A binder to this face of the ribosomal silencing factor RsfS, from Bacillota, has to cover exposed aromatic and aliphatic side chains while accommodating the acidic and basic groups scattered among them. Here the binder is a nanobody. All the structures and effects described are predictions from a model, and none has been checked by experiment.

Target sequence: MDQLTRVVIDAIEDKKGTDIRVYDMKTLSPFMDTMIVCSTQNLRQNNAVVQSIKDKLKEEGLECDMRVEGRQDSKWILVDLKDVVVNVFVQDERDFYGLDKLYRDVFIDRTEEADSTGEEPGA

Starting nanobody: QVQLVETGGGLVQAGGSLRLSCAASGNISSILFMGWFRQAPGKQRELVAAILGSRIPIYADSVKGRFTISRDNTKGSVYLQMNSLKPEDTAVYYCAAKATTSSGSMKPYWGRGTQVTVSS

This is the structural model for those sequences.
């Protein structure tokens, strides 16, 4: 899992985003490598997650354009980092659009990440 | 008031093509999502294809390589080119959007649906 994806996940977790799912989109889309979907409890938390992503990318010195679709009063915010696209949902909105079901076959199981300093994962 | 109007459905033989169009009207200020769902008899509604934000097409695995979605951002229209149609593509196809009007919140909008029937 690349550095950009890890930084985004950490940023989401810092603001208590939940049910973070990561999808490998390389075989399905020429427009992105990775899609991330996560849940929050309310609009304020949606916006906090987006700001956390911005702040953490700056802290890590990662150069990327960041485009945000959705207003601060939106239950669904799309954060476009070119190779990584993040979908931040208030929990009730997520199931309606079905992105998790649509891409279940390309889901990346993060529980198989190596326990030590980047040792080769099993597959 | 946002209204979505689908056109282009019909009967076609397997291997054929159809092009669906969906025109959006009303005071739309931004569109997060616009695309197509379908529902076959006895099945749950499923997402077929959509444009996320301004530029990112997504496709169900069952239609990838056969269907192409495009969007005319100046008209607020979305088009679904369906090639190499199969009998299992038979369904009612619904245009759907998640969009903001000038007055506020991001809301879902649905078309009335158009029937696509693919005969063997």
């Amino acid at each position: 899992m690349d550095q950009l994806t890890r930084v985004v996940i950490d940023a989401i977790e810092d603001k208590k985003g939940t049910d973070i799912r990561v999808y490998d989109m390389k075989t399905l889309s020429p427009f992105m490598d990775t899609m991330i979907v996560c849940s929050t409890q309310n609009l304020r938390q949606n916006n906090a997650v987006v700001q956390s992503i911005k702040d953490k990318l700056k802290e890590e010195g990662l150069e990327c354009d960041m485009r945000v679709e959705g207003r601060q009063d939106s239950k669904w915010i799309l954060v476009d980092l070119k190779d990584v696209v993040v979908n931040v949902f208030v929990q009730d909105e997520r199931d309606f659009y079905g992105l998790d079901k649509l891409y279940r076959d390309v889901f990346i199981d993060r529980t198989e990440e190596a326990d030590s300093t980047g040792e080769e994962p099993g597959a | 008031q946002v209204q979505l109007v689908e056109t282009g459905g019909g009967l076609v033989q397997a291997g054929g093509s159809l092009r669906l169009s969906c025109a959006a009207s009303g005071n739309i200020s931004s569109i997060l999502f616009m695309g197509w769902f379908r529902q076959a008899p006895g099945k749950q509604r499923e997402l077929v294809a959509a444009i996320l934000g301004s530029r990112i097409p997504i496709y169900a695995d069952s239609v990838k390589g056969r269907f192409t979605i495009s969007r005319d951002n100046t008209k607020g229209s979305v088009y679904l080119q369906m090639n190499s149609l199969k009998p299992e593509d038979t369904a009612v196809y619904y245009c759907a959007a998640k969009a903001t009007t000038s007055s506020g919140s991001m809301k879902p909008y649905w078309g009335r649906g158009t029937q696509v029937t693919v005969s063997s």

Numbering runs sequentially along each chain, without an antibody scheme. At the start, binder Leu32, Phe33 and Leu52 gather around target Trp76, on a strand. Binder Arg55 and Lys98 form salt bridges with target Asp80 and Glu93, respectively.

The first step changes Pro57 to Tyr in CDR2, and predicted affinity is higher. Both side chains lie against target Phe31, but binder Arg55 now also rests on target Lys82 and hydrogen-bonds to the backbones of Phe31 and Lys82. Replacing the rigid proline may let the loop settle more closely. This becomes the working design.

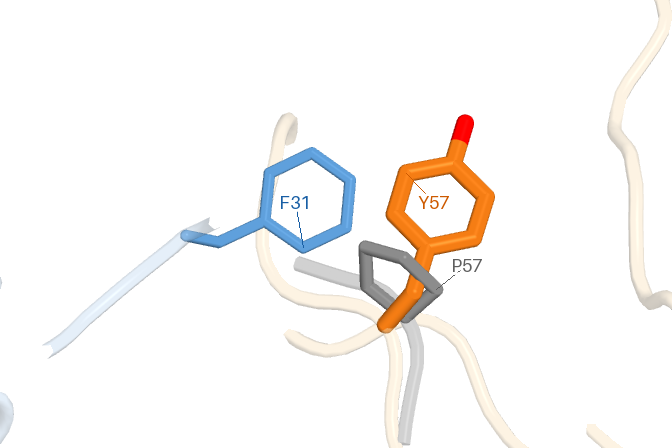
Pro57 to Tyr beside target Phe31, with the old side chain gray, the new one orange and the target blue. Throughout, dashed lines are the polar contacts of just the one model drawn; some don't hold up in repeat predictions, and the text doesn't count them.

Ser54 to Asp with Lys98 to Glu leaves predicted affinity essentially unchanged. Asp54 turns a hydrogen bond with target Arg67 into a salt bridge, but sits near target Glu69. In CDR3, Glu98 meets target Trp76 and hydrogen-bonds to Tyr97, while facing its former partner Glu93 with a like charge. Gains and repulsions may cancel, and neither edit is kept.

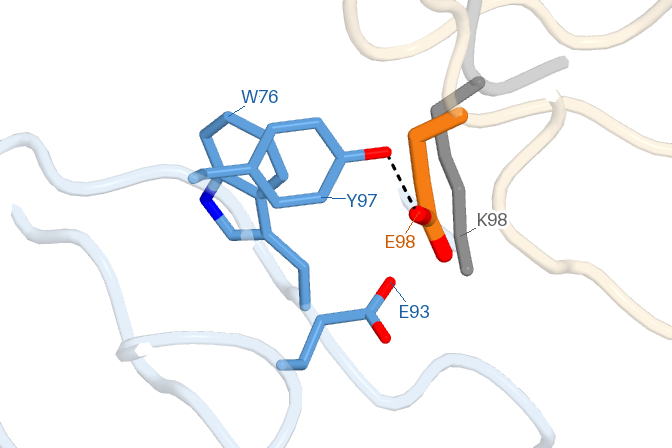
Lys98 to Glu, with target Trp76, Glu93 and Tyr97.

Changing Tyr59 to Met and Gly104 to Gln gives much lower predicted affinity. Tyr59 only grazes target Leu102 and Tyr103, as Gly104 does target Arg71 and Asp73. The variant cannot be placed reliably, and such light contacts do not explain the loss.

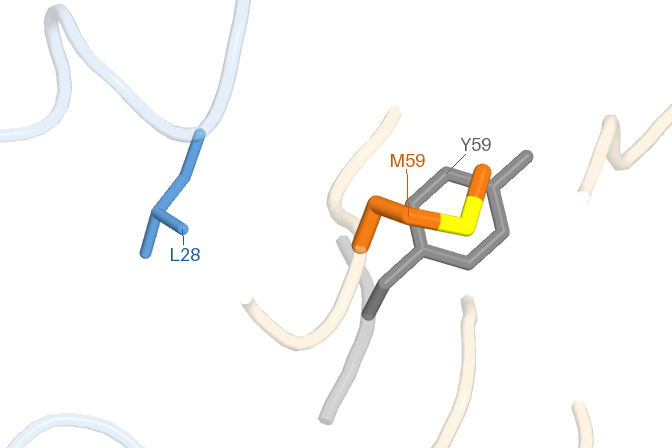
Tyr59 to Met, shown with target Leu28.

With Leu32 to Arg and Tyr57 to Pro, predicted affinity is far lower, and no dependable complex emerges. Leu32, in CDR1, lies against target Glu69, Trp76 and Leu78, a largely nonpolar patch that may tolerate a charged group poorly. The proline also undoes the earlier gain, so the causes cannot be separated.

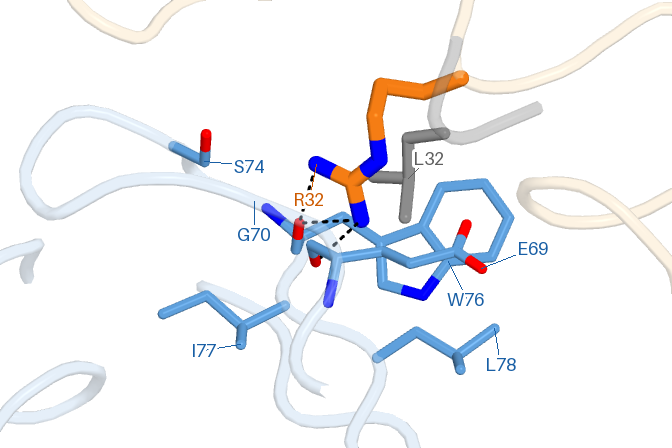
Leu32 to Arg among target Glu69, Trp76 and Leu78.

Arg55 to Gln together with Tyr59 to Ala lowers predicted affinity sharply and leaves the binding geometry uncertain. Glutamine cannot reproduce arginine's salt bridge to target Asp80 and may not reach the backbones of Phe31 and Lys82. Removing the Tyr59 ring could matter too.

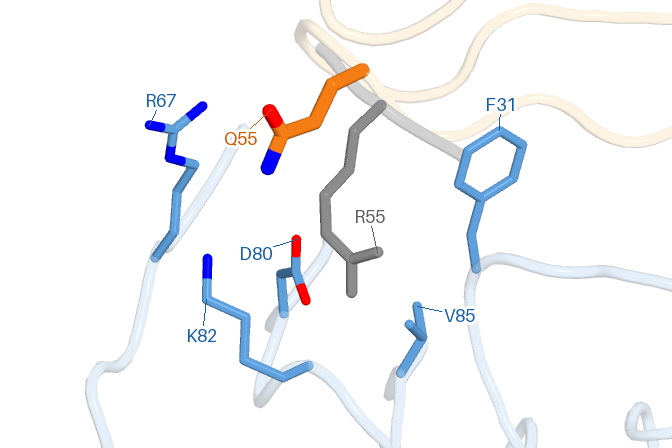
Arg55 to Gln, with target Phe31, Asp80 and Lys82.

The next step pairs Ser54 to Tyr with Ser102 to Arg, and predicted affinity rises. Where serine hydrogen-bonds to target Arg67, tyrosine lies against that side chain and reaches target Lys82 with a hydrogen bond. Elsewhere, binder Gln44 gains a hydrogen bond to target Lys101, and binder Ile56 loses touch with target Met32. Position 102 has no steady contact before or after, making the tyrosine the likelier contributor, though it is not tested alone. Both edits enter the working design.

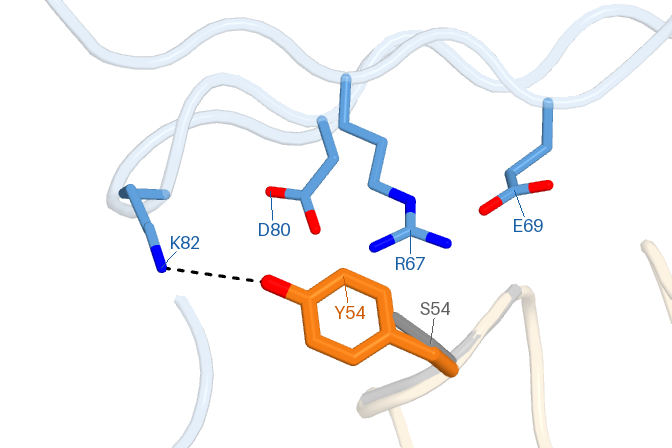
Ser54 to Tyr, with target Arg67, Glu69, Asp80 and Lys82.

Tyr54 to Glu plus Met106 to Ser brings much lower predicted affinity, with no trustworthy placement. The edits remove the ring that covers target Arg67 and the methionine that rests on target Ser74. Glutamate might also be repelled by target Glu69 and Asp80.

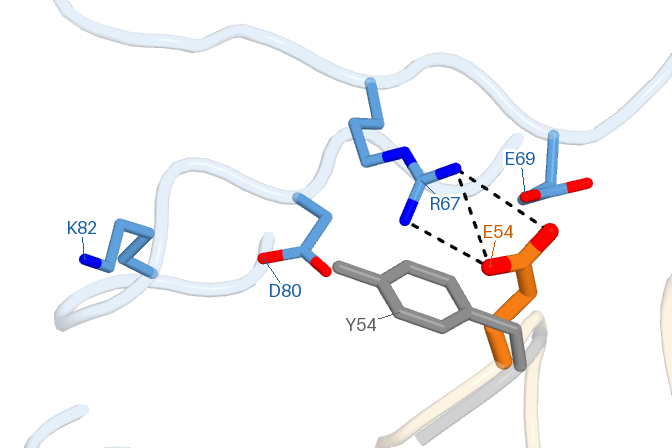
Tyr54 to Glu amid target Arg67, Glu69, Asp80 and Lys82.

In CDR1, Leu32 to Ile and Phe33 to Leu make predicted affinity far lower. Ile32 still touches target Glu69 and Trp76, whereas Leu33 keeps Trp76 but loses target Tyr97. The bond from binder Gln44 to target Lys101 also goes, although binder Ile56 regains target Met32. A phenyl ring may span the two target aromatics better than leucine, but the altered branching at 32 could also be costly.

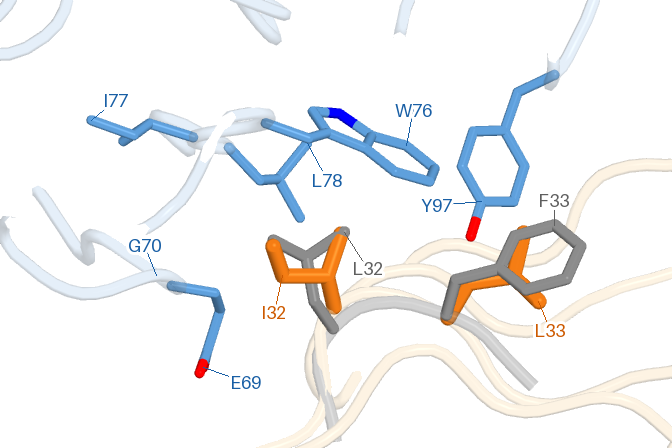
Leu32 to Ile and Phe33 to Leu, with target Glu69, Trp76, Leu78 and Tyr97.

After Phe33 to Trp and Lys98 to Asn, predicted affinity drops steeply, and the model finds no convincing arrangement. Tryptophan may be too bulky for phenylalanine's place against target Trp76 and Tyr97, while asparagine gives up the salt bridge to target Glu93.

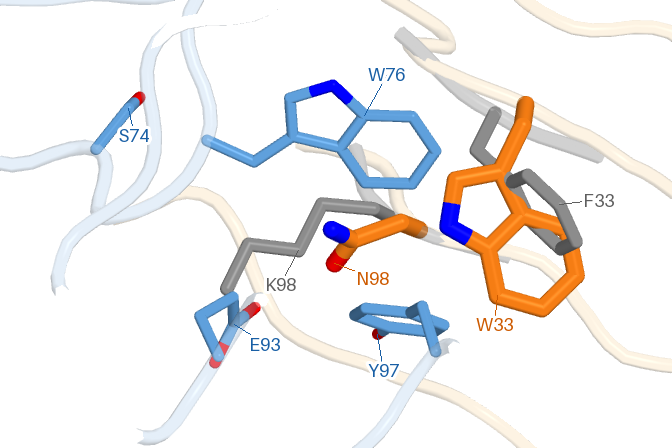
Phe33 to Trp and Lys98 to Asn near target Trp76, Glu93 and Tyr97.

Combining Phe33 to Met with Tyr57 to Pro yields much lower predicted affinity and an unresolved pose. One aromatic ring is taken from target Trp76 and Tyr97 and another from target Phe31. Either loss could be responsible.

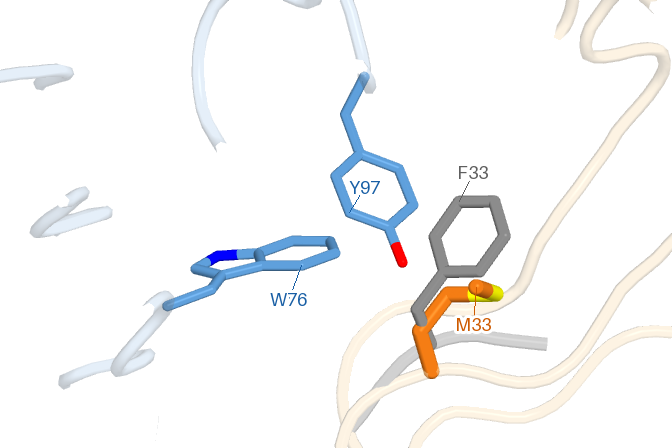
Phe33 to Met beside target Trp76 and Tyr97.

In CDR3, Gly104 to Tyr and Pro108 to Tyr send predicted affinity far lower. In the working design, the Gly104 backbone hydrogen-bonds to target Arg71, and Pro108 brushes target Tyr97. Glycine and proline often set a loop's shape, which two large rings may disturb, but there is no reliable structure to show this.

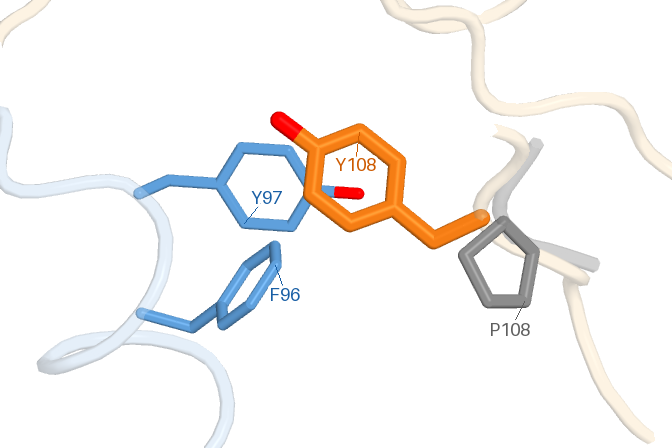
Pro108 to Tyr, with the variant laid onto the earlier design's pose, beside target Phe96 and Tyr97.

Leu32 to Val, made alone, results in much lower predicted affinity. Valine still contacts target Glu69 and Trp76, and binder Ser105 even gains a hydrogen bond to target Asp73, so the contacts do not account for the drop. Perhaps a shorter side chain that branches next to the backbone fills this space less well.

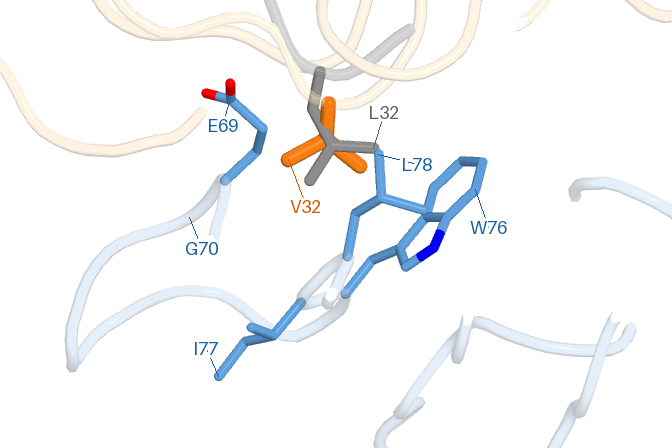
Leu32 to Val, with target Glu69, Trp76 and Leu78.

For Tyr57 to Pro with Met106 to Asp, predicted affinity is far lower. Proline stays against target Phe31. Asp106 keeps methionine's contact with target Ser74 and adds a hydrogen bond to it, but approaches the like charge of target Asp73. New contacts from the binder's Tyr54 backbone to target Glu69 and from its Pro108 to target Phe96 do not compensate. Given the first step, losing Tyr57 is a plausible cause.

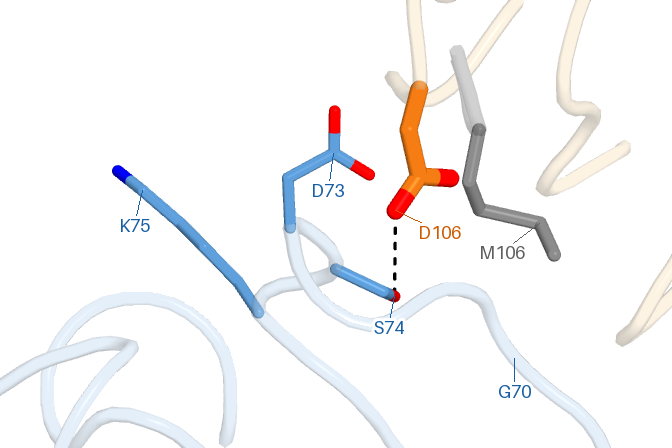
Met106 to Asp, with target Gly70, Asp73, Ser74 and Lys75.

Leu32 to Met alongside Tyr57 to Ala lowers predicted affinity greatly, leaving no well-defined complex. Flexible methionine may fit target Glu69 and Trp76 less snugly than leucine, and alanine offers little surface to target Phe31.

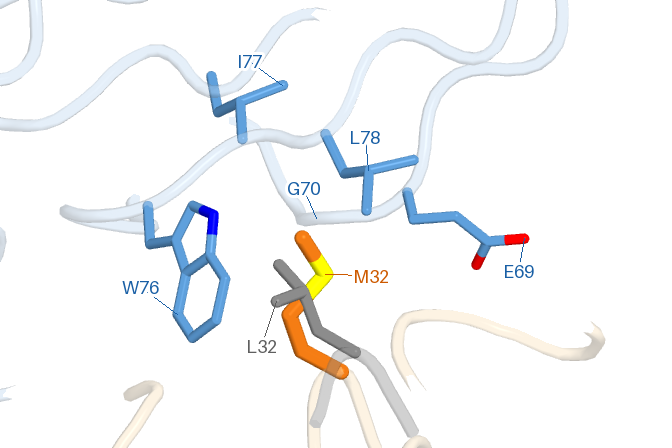
Leu32 to Met near target Glu69, Trp76 and Leu78.

With Lys98 to Asp and Met106 to Asp, predicted affinity is higher. Asp98 trades the salt bridge to target Glu93 for packing and a hydrogen bond with target Tyr97, while Asp106 leaves target Ser74 and has no steady partner. CDR2 contacts shift too: Leu52 meets target Leu78, Ile56 meets target Met32, and the Tyr54 backbone bonds to target Glu69, while Ile58 leaves target Tyr103. Being shorter than glutamate, aspartate may engage Tyr97 with less repulsion from Glu93, though neither edit is isolated. The working design takes both.

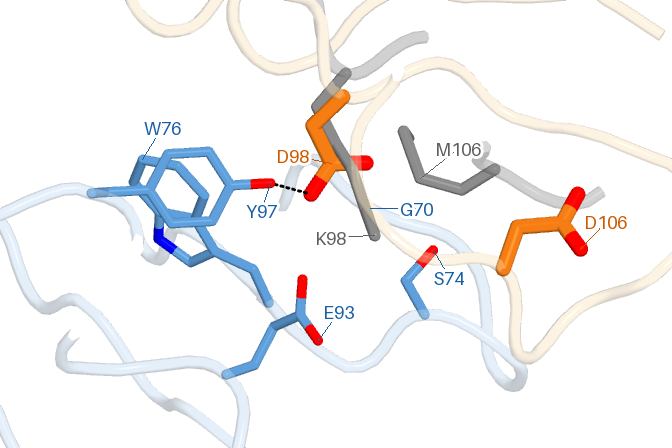
Lys98 to Asp and Met106 to Asp, with target Ser74, Trp76, Glu93 and Tyr97.

Changing Tyr54 to Gln gives lower predicted affinity. Glutamine retains the contact with target Arg67 and the backbone bond to target Glu69, and adds a hydrogen bond to the former and packing on the latter. However, binder Asp98 now lies close to target Glu93. That repulsion, or the loss of a flat ring against arginine, may outweigh the additions, and Tyr54 stays.

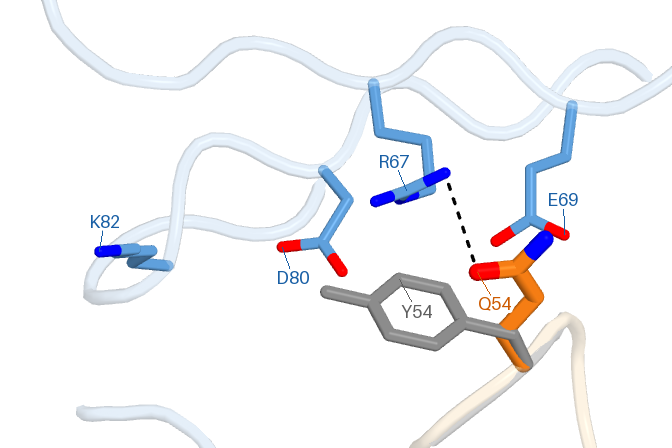
Tyr54 to Gln, with target Arg67, Glu69, Asp80 and Lys82.

The best design overall carries Ser54 to Tyr, Pro57 to Tyr, Lys98 to Asp, Ser102 to Arg and Met106 to Asp. Its interface is confidently modelled, and its predicted affinity is much higher than at the start.

Final nanobody: QVQLVETGGGLVQAGGSLRLSCAASGNISSILFMGWFRQAPGKQRELVAAILGYRIYIYADSVKGRFTISRDNTKGSVYLQMNSLKPEDTAVYYCAADATTRSGSDKPYWGRGTQVTVSS

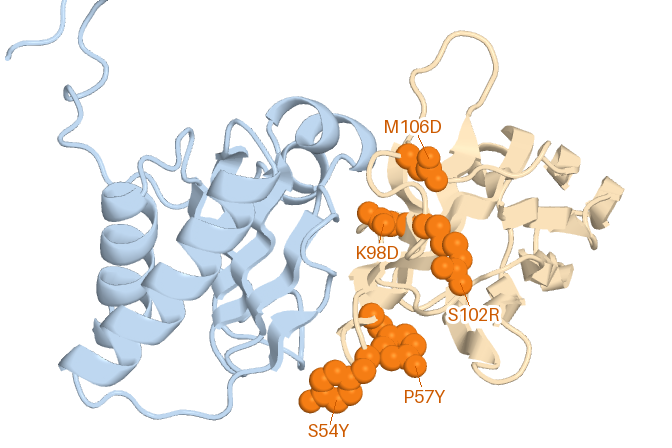
The whole final complex, with the target pale blue, the binder pale orange and the side chains that differ from the start as orange spheres.

The predictions favor a closely fitted nonpolar center, with binder Leu32, Phe33 and Leu52 around target Trp76, Leu78 and Tyr97, flanked by binder Phe37, Pro108 and Trp110 on target Phe96 and Tyr97. In CDR2, they favor tyrosine at 57 against target Phe31 and tyrosine at 54 against target Arg67, with Arg55 retained to pair with target Asp80 and bond to the nearby backbone. At binder position 98, a short hydrogen-bonding partner for target Tyr97 can replace the salt bridge, at least alongside Asp106.

The clearest things to avoid in the binder are valine at 32, proline at 57 and, less severely, glutamine at 54. Every variant that replaces Leu32 has much lower predicted affinity. The same holds for Phe33, Arg55, Tyr59, Gly104 and Pro108, though only from paired edits. Acidic side chains need care near target Glu69, Asp73 and Glu93, and an extra hydrogen bond appears to be a poor substitute for a side chain of suitable shape.